# Designing a nanobody against a Streptomyces MerR-type domain

The target is an HTH merR-type domain-containing protein from Streptomyces, possibly a single domain of it.

Target sequence: MSDPEPTTWTIAEVAEYIGAASTDSARRTLSRWGVRATGREPGRGGASLYDREQVRTAKAARPGRGARSDLKKT

Starting nanobody, numbered sequentially along the chain: QVQLVESGGGLVQAGGSLRLSCAASGITGLILEMAWYRQDPGKQRALVARINFDGRTYYDDSVKGRFTISRDNAKNTVHLQMNSLKPEDTAVYYCNAFEVSTDRDYWGQGTQVTVSS

All structures here are computed, and each change in binding reflects how a structure prediction model scores the variant's interface, not a measurement.

## 1. Leu32 to Gly

Changing the binder's Leu32 to Gly, in CDR1, is predicted to impair binding severely. The leucine rests against the target's Trp9 and Glu13, and with glycine the model cannot place the nanobody reliably. Removing the side chain probably costs nonpolar packing and loosens the loop.

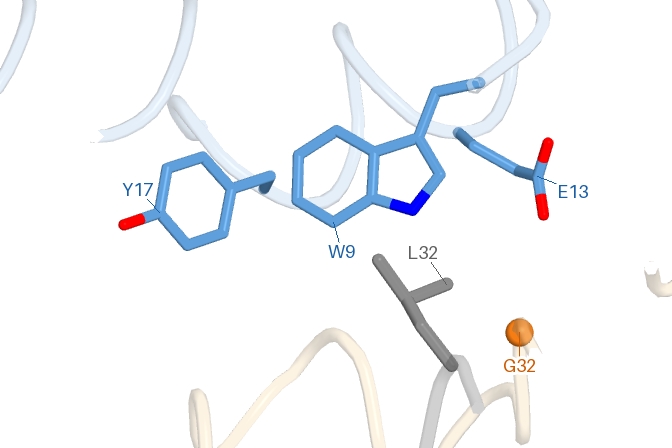
Leu32 to Gly near the target's Trp9, Glu13 and Tyr17, with the old side chain gray, the new residue orange and target residues blue. Only one of the repeated predictions is pictured each time, with dashes for its possible hydrogen bonds; some don't hold up in repeat predictions, and the text doesn't count them.

## 2. Arg56 to Lys and Phe98 to Leu

With the binder's Arg56 changed to Lys and Phe98 to Leu, predicted affinity is lower. Arg56, in CDR2, hydrogen-bonds to the target's Thr8 and forms salt bridges with Glu13 and Glu41. Phe98, in CDR3, lies against the target's Trp9, Tyr17 and Arg56. Lysine offers fewer hydrogen-bond donors and leucine lacks a flat ring, so either could explain the variant's uncertain pose.

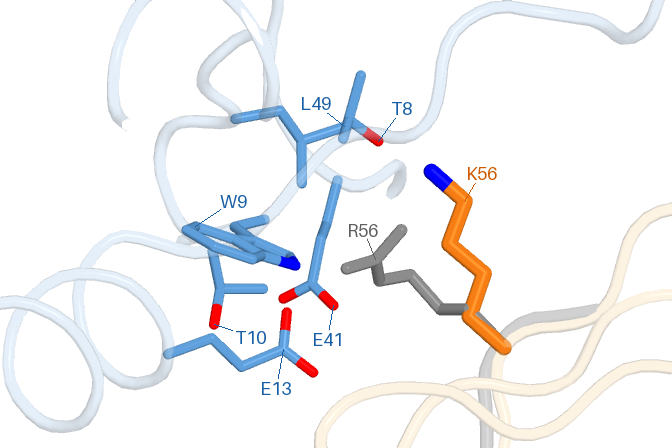
Arg56 to Lys, overlaid on the earlier pose, near the target's Thr8, Glu13 and Glu41.

## 3. Asp103 to Gly

Substituting Gly for Asp103 in CDR3 is predicted to diminish binding greatly. The aspartate packs against and hydrogen-bonds to the target's Tyr17, and holds the target's Arg56 through a salt bridge and a backbone hydrogen bond. No dependable pose emerges with glycine, suggesting that the carboxylate anchors this loop.

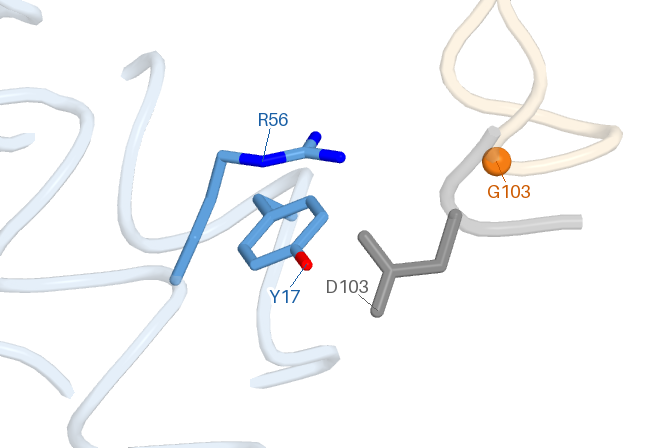
Asp103 to Gly beside the target's Tyr17 and Arg56.

## 4. Arg50 to Tyr

Arg50 to Tyr, in CDR2, is far inferior by the score. The arginine lies along the target's Thr7 and hydrogen-bonds to it, whereas the tyrosine variant has no trustworthy placement. A long, flexible hydrogen-bond donor may suit this acidic target loop better than a stiff, neutral ring.

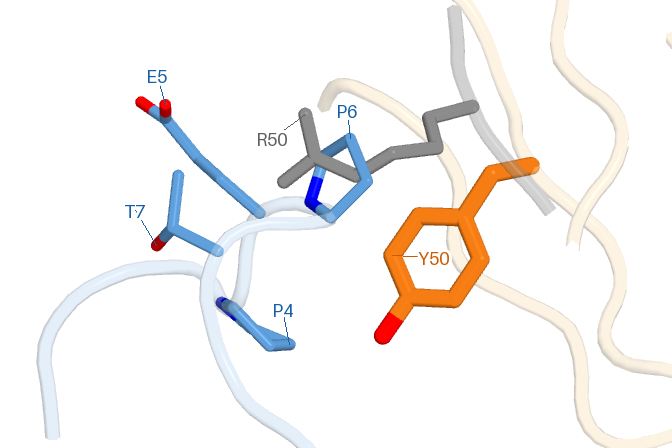
Arg50 to Tyr alongside target residues Pro4 through Thr7.

## 5. Phe98 to Tyr

When the binder's Phe98 becomes Tyr, predicted affinity is much lower. The phenyl ring sits among the target's Trp9, Tyr17 and Arg56, and adding just a hydroxyl leaves the pose unresolved. The site may lack room or a hydrogen-bond partner for that group.

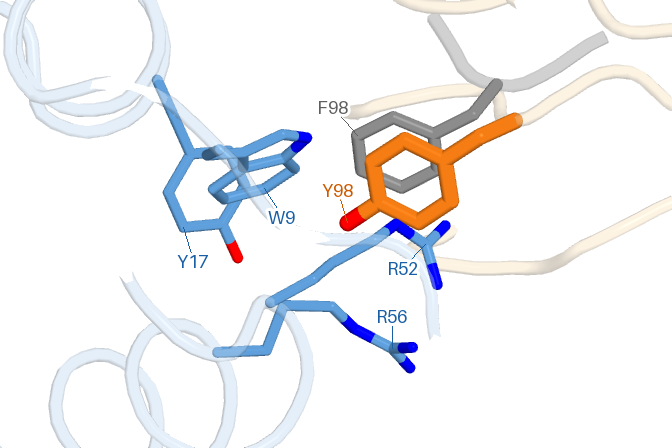
Phe98 to Tyr among the target's Trp9, Tyr17, Arg52 and Arg56.

## 6. Leu30 to Lys and Tyr58 to Trp

Leu30 to Lys in CDR1, together with Tyr58 to Trp in CDR2, leaves predicted affinity about level. Lys30 keeps the leucine's contact with the target's Glu16 and adds a salt bridge. Trp58 still touches the target's Glu5 and now hydrogen-bonds to it. These favorable-looking contacts do not explain the flat result, and the starting design remains the current lead.

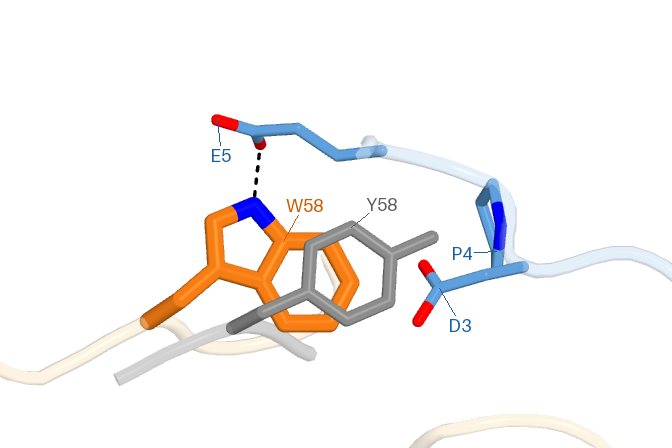
Tyr58 to Trp near the target's Asp3, Pro4 and Glu5.

## 7. Asn52 to Pro and Tyr58 to Gln

Two CDR2 substitutions, Asn52 to Pro and Tyr58 to Gln, are roughly neutral by the score. Pro52 presses on the target's Glu13, which the asparagine only grazes, while Gln58 gives up the contact with Glu5. The nanobody shifts: its Arg50 gains a salt bridge with Glu13, but its Glu33 loses bonds to the target's Trp9 and Arg52. Gains and losses may cancel, and neither substitution is kept.

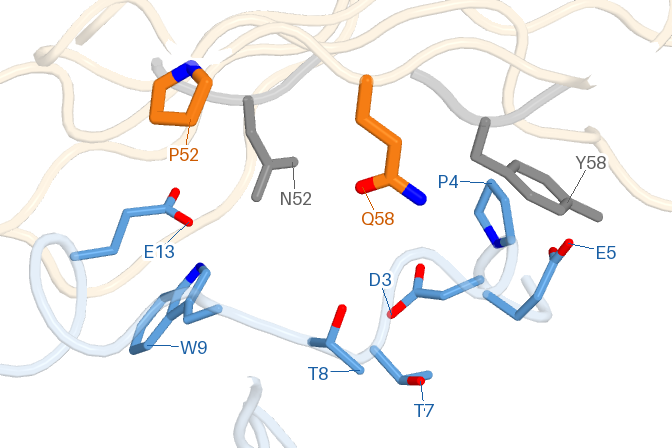
Asn52 to Pro and Tyr58 to Gln, with target residues including Glu5, Thr8, Trp9 and Glu13.

## 8. Leu30 to Lys

On its own, Leu30 to Lys is predicted to boost binding. Lysine's hydrocarbon stem preserves the packing against the target's Glu16, and its charged tip adds a salt bridge, the likely source of the gain. The binder's Phe53 also picks up a backbone hydrogen bond to the target's Glu13. This variant becomes the current lead, and the comparison suggests that Trp58 offset the benefit in trial 6.

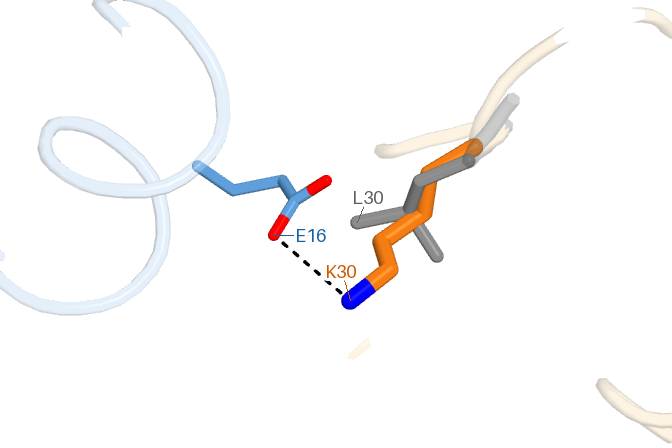
Leu30 to Lys next to the target's Glu16.

## 9. Lys30 to Thr and Glu33 to Asn

Lys30 to Thr with Glu33 to Asn, both in CDR1, is probably inferior by the score. Thr30 touches the target's Glu16 but cannot form the salt bridge. Glu33 hydrogen-bonds to the target's Trp9 and pairs with its Arg52, whereas Asn33 bonds to Glu13 in a shifted pose. Losing either charge could account for the apparent decline.

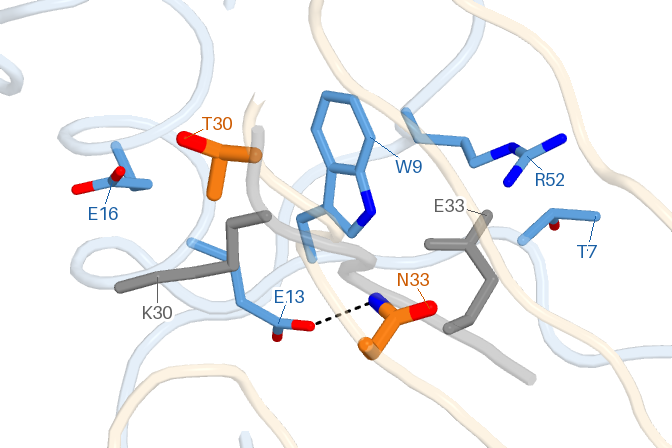
Glu33 to Asn and Lys30 to Thr near the target's Trp9, Glu13, Glu16 and Arg52.

## 10. Thr102 to Ser

Predicted affinity is essentially unchanged when Thr102 in CDR3 becomes Ser. Neither side chain makes lasting contact with the target, so the missing methyl group presumably matters little. The current lead keeps its threonine.

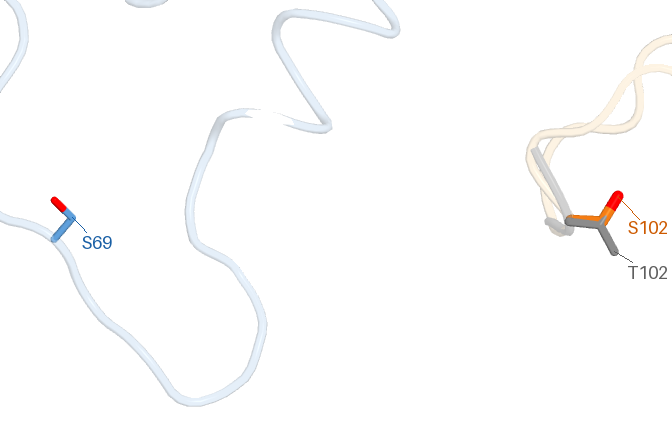
Thr102 to Ser, shown with the target's Ser69.

## 11. Arg50 to Gly and Arg56 to Lys

Changing the binder's Arg50 to Gly and Arg56 to Lys is predicted to impair binding heavily. In the current lead, Arg50 touches the target's Thr7 and bonds to the Glu5 backbone, while Arg56 links Thr8, Glu13 and Glu41. The model finds no convincing arrangement for the variant. Glycine removes one side chain and lysine only partly imitates the other, but their effects cannot be separated.

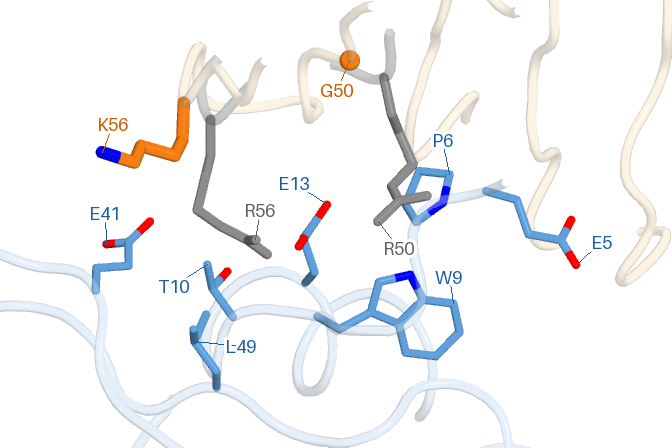
Arg56 to Lys and Arg50 to Gly, with target residues including Glu5, Pro6, Glu13 and Glu41.

## 12. Asp54 to Leu

Asp54 to Leu, in CDR2, is predicted to diminish binding. The aspartate sits against the target's Glu13, so removing its like charge might seem helpful. Yet leucine only brushes the target's Ala12, the pose moves, and the binder's Asn52 and Arg56 lose their hydrogen bonds to the target's Thr8 backbone. A purely hydrophobic side chain may fit this polar spot poorly.

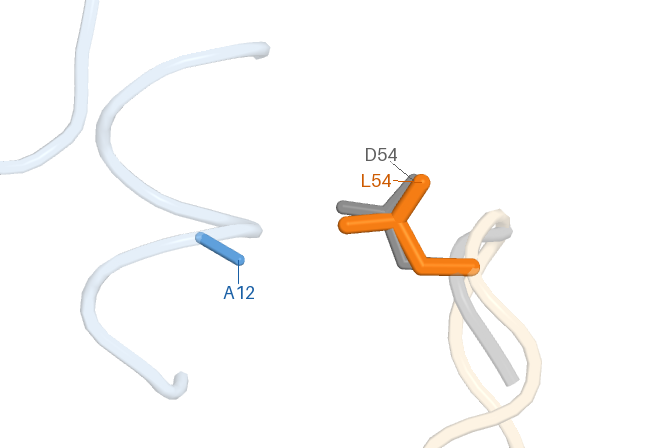
Asp54 to Leu near the target's Ala12, with the old binder overlaid on the new pose.

## 13. Leu32 to Ala and Arg56 to Met

The variant with the binder's Leu32 changed to Ala and Arg56 to Met is greatly inferior by the score. Alanine is probably too short to cover the target's Trp9 and Glu13, and methionine cannot reproduce arginine's bonds to Thr8, Glu13 and Glu41. The pose becomes unreliable. Trial 1 makes the trimmed leucine a plausible cause, though both substitutions may contribute.

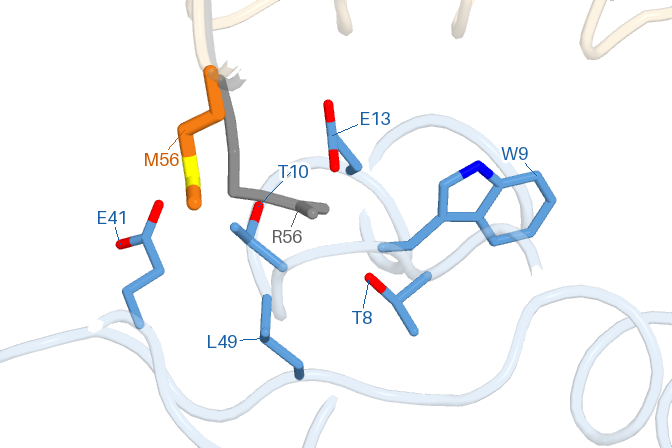
Arg56 to Met, superimposed on the earlier pose, near the target's Thr8, Glu13 and Glu41.

## 14. Tyr58 to Trp and Asp105 to Tyr

Tyr58 to Trp, combined with Asp105 to Tyr in CDR3, is predicted to improve binding. Where Tyr58 touches the target's Pro4 and Glu5, Trp58 meets Asp3 and Pro6, and the binder's Leu47 and Arg50 also settle against Pro6. Tyr105 trades a salt bridge with the target's Arg52 for a hydrogen bond and packing against it.

Aromatic rings stack well on proline and arginine, so either substitution could help, although Trp58 brought no evident gain in trial 6. Both enter the current lead.

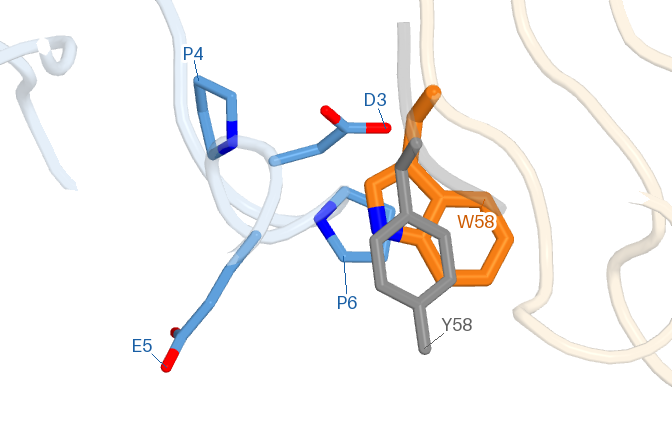
Tyr58 to Trp beside target residues Asp3 through Pro6.

## 15. Glu33 to Tyr and Phe53 to His

Predicted affinity is far lower with Glu33 to Tyr and, in CDR2, Phe53 to His. Tyrosine cannot replace the glutamate's salt bridge to the target's Arg52 and may crowd the neighboring Trp9. Histidine offers a smaller, more polar ring where Phe53 covers the target's Glu13 and Glu16. With no credible pose, the cause remains open.

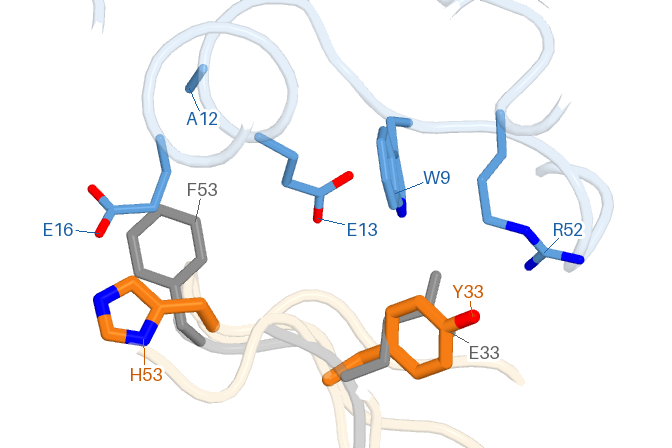
Glu33 to Tyr and Phe53 to His, overlaid on the earlier pose, near the target's Trp9, Glu13, Glu16 and Arg52.

## 16. Glu33 to Gly and Phe53 to Met

Glu33 to Gly with Phe53 to Met is predicted to diminish binding sharply. Glycine removes the side chain that ties the binder to the target's Trp9 and Arg52, methionine replaces the ring over Glu13 and Glu16, and the placement is again uncertain. Losing the glutamate is the common thread with trials 9 and 15, though none changes it alone.

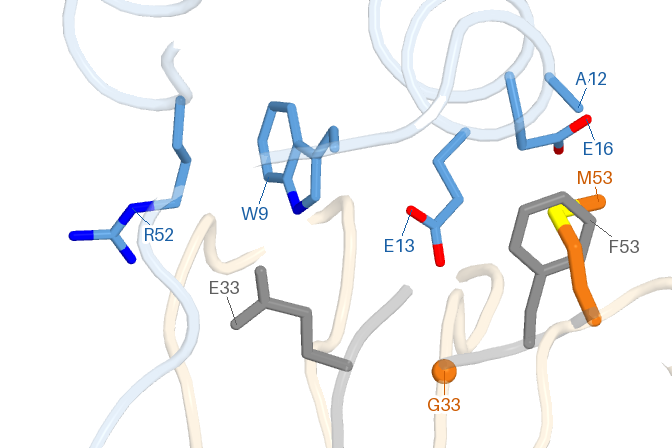
Phe53 to Met and Glu33 to Gly near the target's Trp9, Glu13, Glu16 and Arg52.

## 17. Asn52 to Met

Changing the binder's Asn52 to Met is superior by the score. Methionine gives up a hydrogen bond to the target's Glu13 but still lies against it, while the binder's Leu32 loses its contact there. The binder's Arg56 regains a salt bridge with the target's Glu41. That bridge and a flexible nonpolar cover for the stem of Glu13 may outweigh the losses. Met52 joins the current lead.

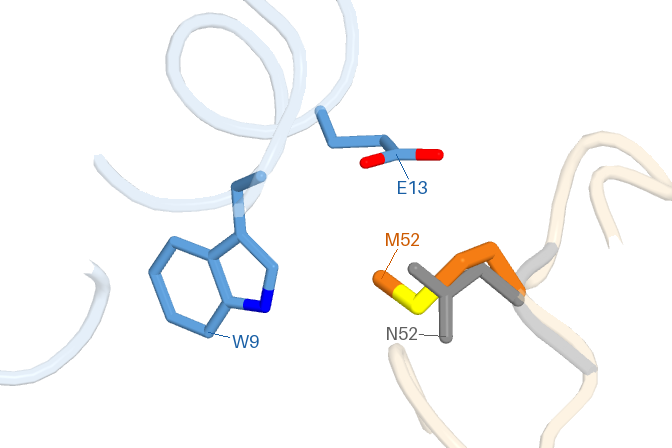
Asn52 to Met beside the target's Trp9 and Glu13.

## 18. Ile31 to Leu and Asp54 to Lys

With Ile31 to Leu in CDR1 and Asp54 to Lys in CDR2, predicted affinity is higher. Neither residue at position 31 holds steady contact with the target. Lys54 removes the negative charge beside the target's Glu13 and rests on Glu16, while the binder's Lys30 and Phe53 lose packing there. Given trial 12, a positive charge may suit this acidic helix better than mere removal of the negative one, although an indirect effect of Leu31 cannot be excluded. Both substitutions are kept.

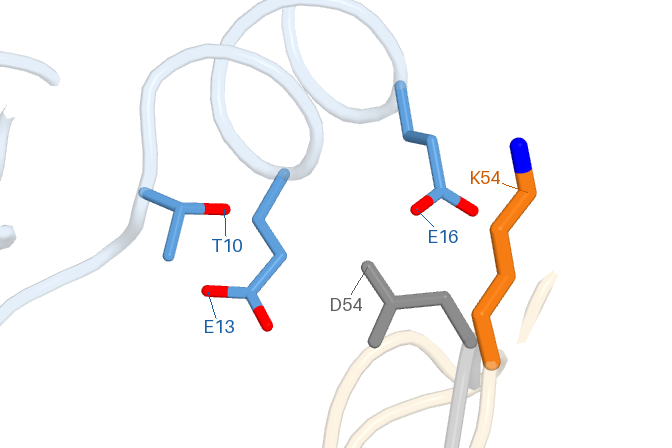
Asp54 to Lys near the target's Thr10, Glu13 and Glu16.

## What the target wants from a binder

The best design overall comes from trial 18 and carries Lys30, Leu31, Met52, Lys54, Trp58 and Tyr105. Its interface is confidently modelled, and its predicted affinity is far higher than the starting nanobody's.

Final sequence: QVQLVESGGGLVQAGGSLRLSCAASGITGKLLEMAWYRQDPGKQRALVARIMFKGRTWYDDSVKGRFTISRDNAKNTVHLQMNSLKPEDTAVYYCNAFEVSTDRYYWGQGTQVTVSS

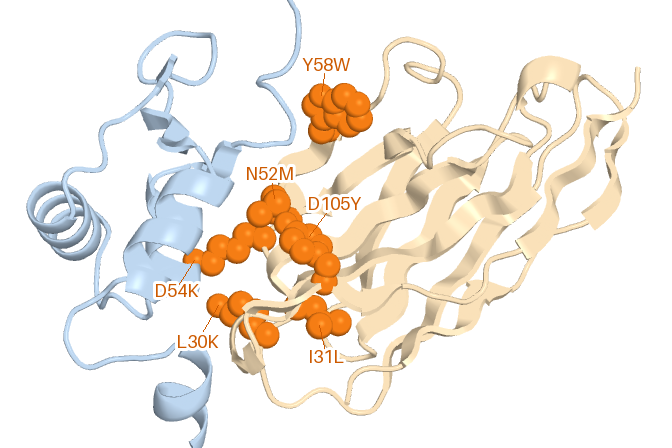
The final complex, with the target pale blue, the binder pale orange and side chains that differ from the start as orange spheres.

The predictions favor a nonpolar core, with the binder's Leu32, Phe98 and Val100 against the patch formed by the target's Trp9 and Tyr17. Around it they favor complementary charges. The binder's Glu33 and Asp103 pair with the target's Arg52 and Arg56, respectively, and the binder's Lys30 and Arg56 pair with Glu16 and Glu13. That same acidic helix accepts the binder's Met52 and Lys54, while the binder's Arg50 hydrogen-bonds to the backbone near the target's N terminus. Aromatics at binder positions 58 and 105, against the target's Pro6 and Arg52, are supported as a pair.

The predictions disfavor glycine at binder positions 32 and 103, tyrosine at 50 and 98, and leucine at 54. They also argue for keeping the binder's Glu33, Phe53 and Arg56, though that evidence comes only from combined substitutions.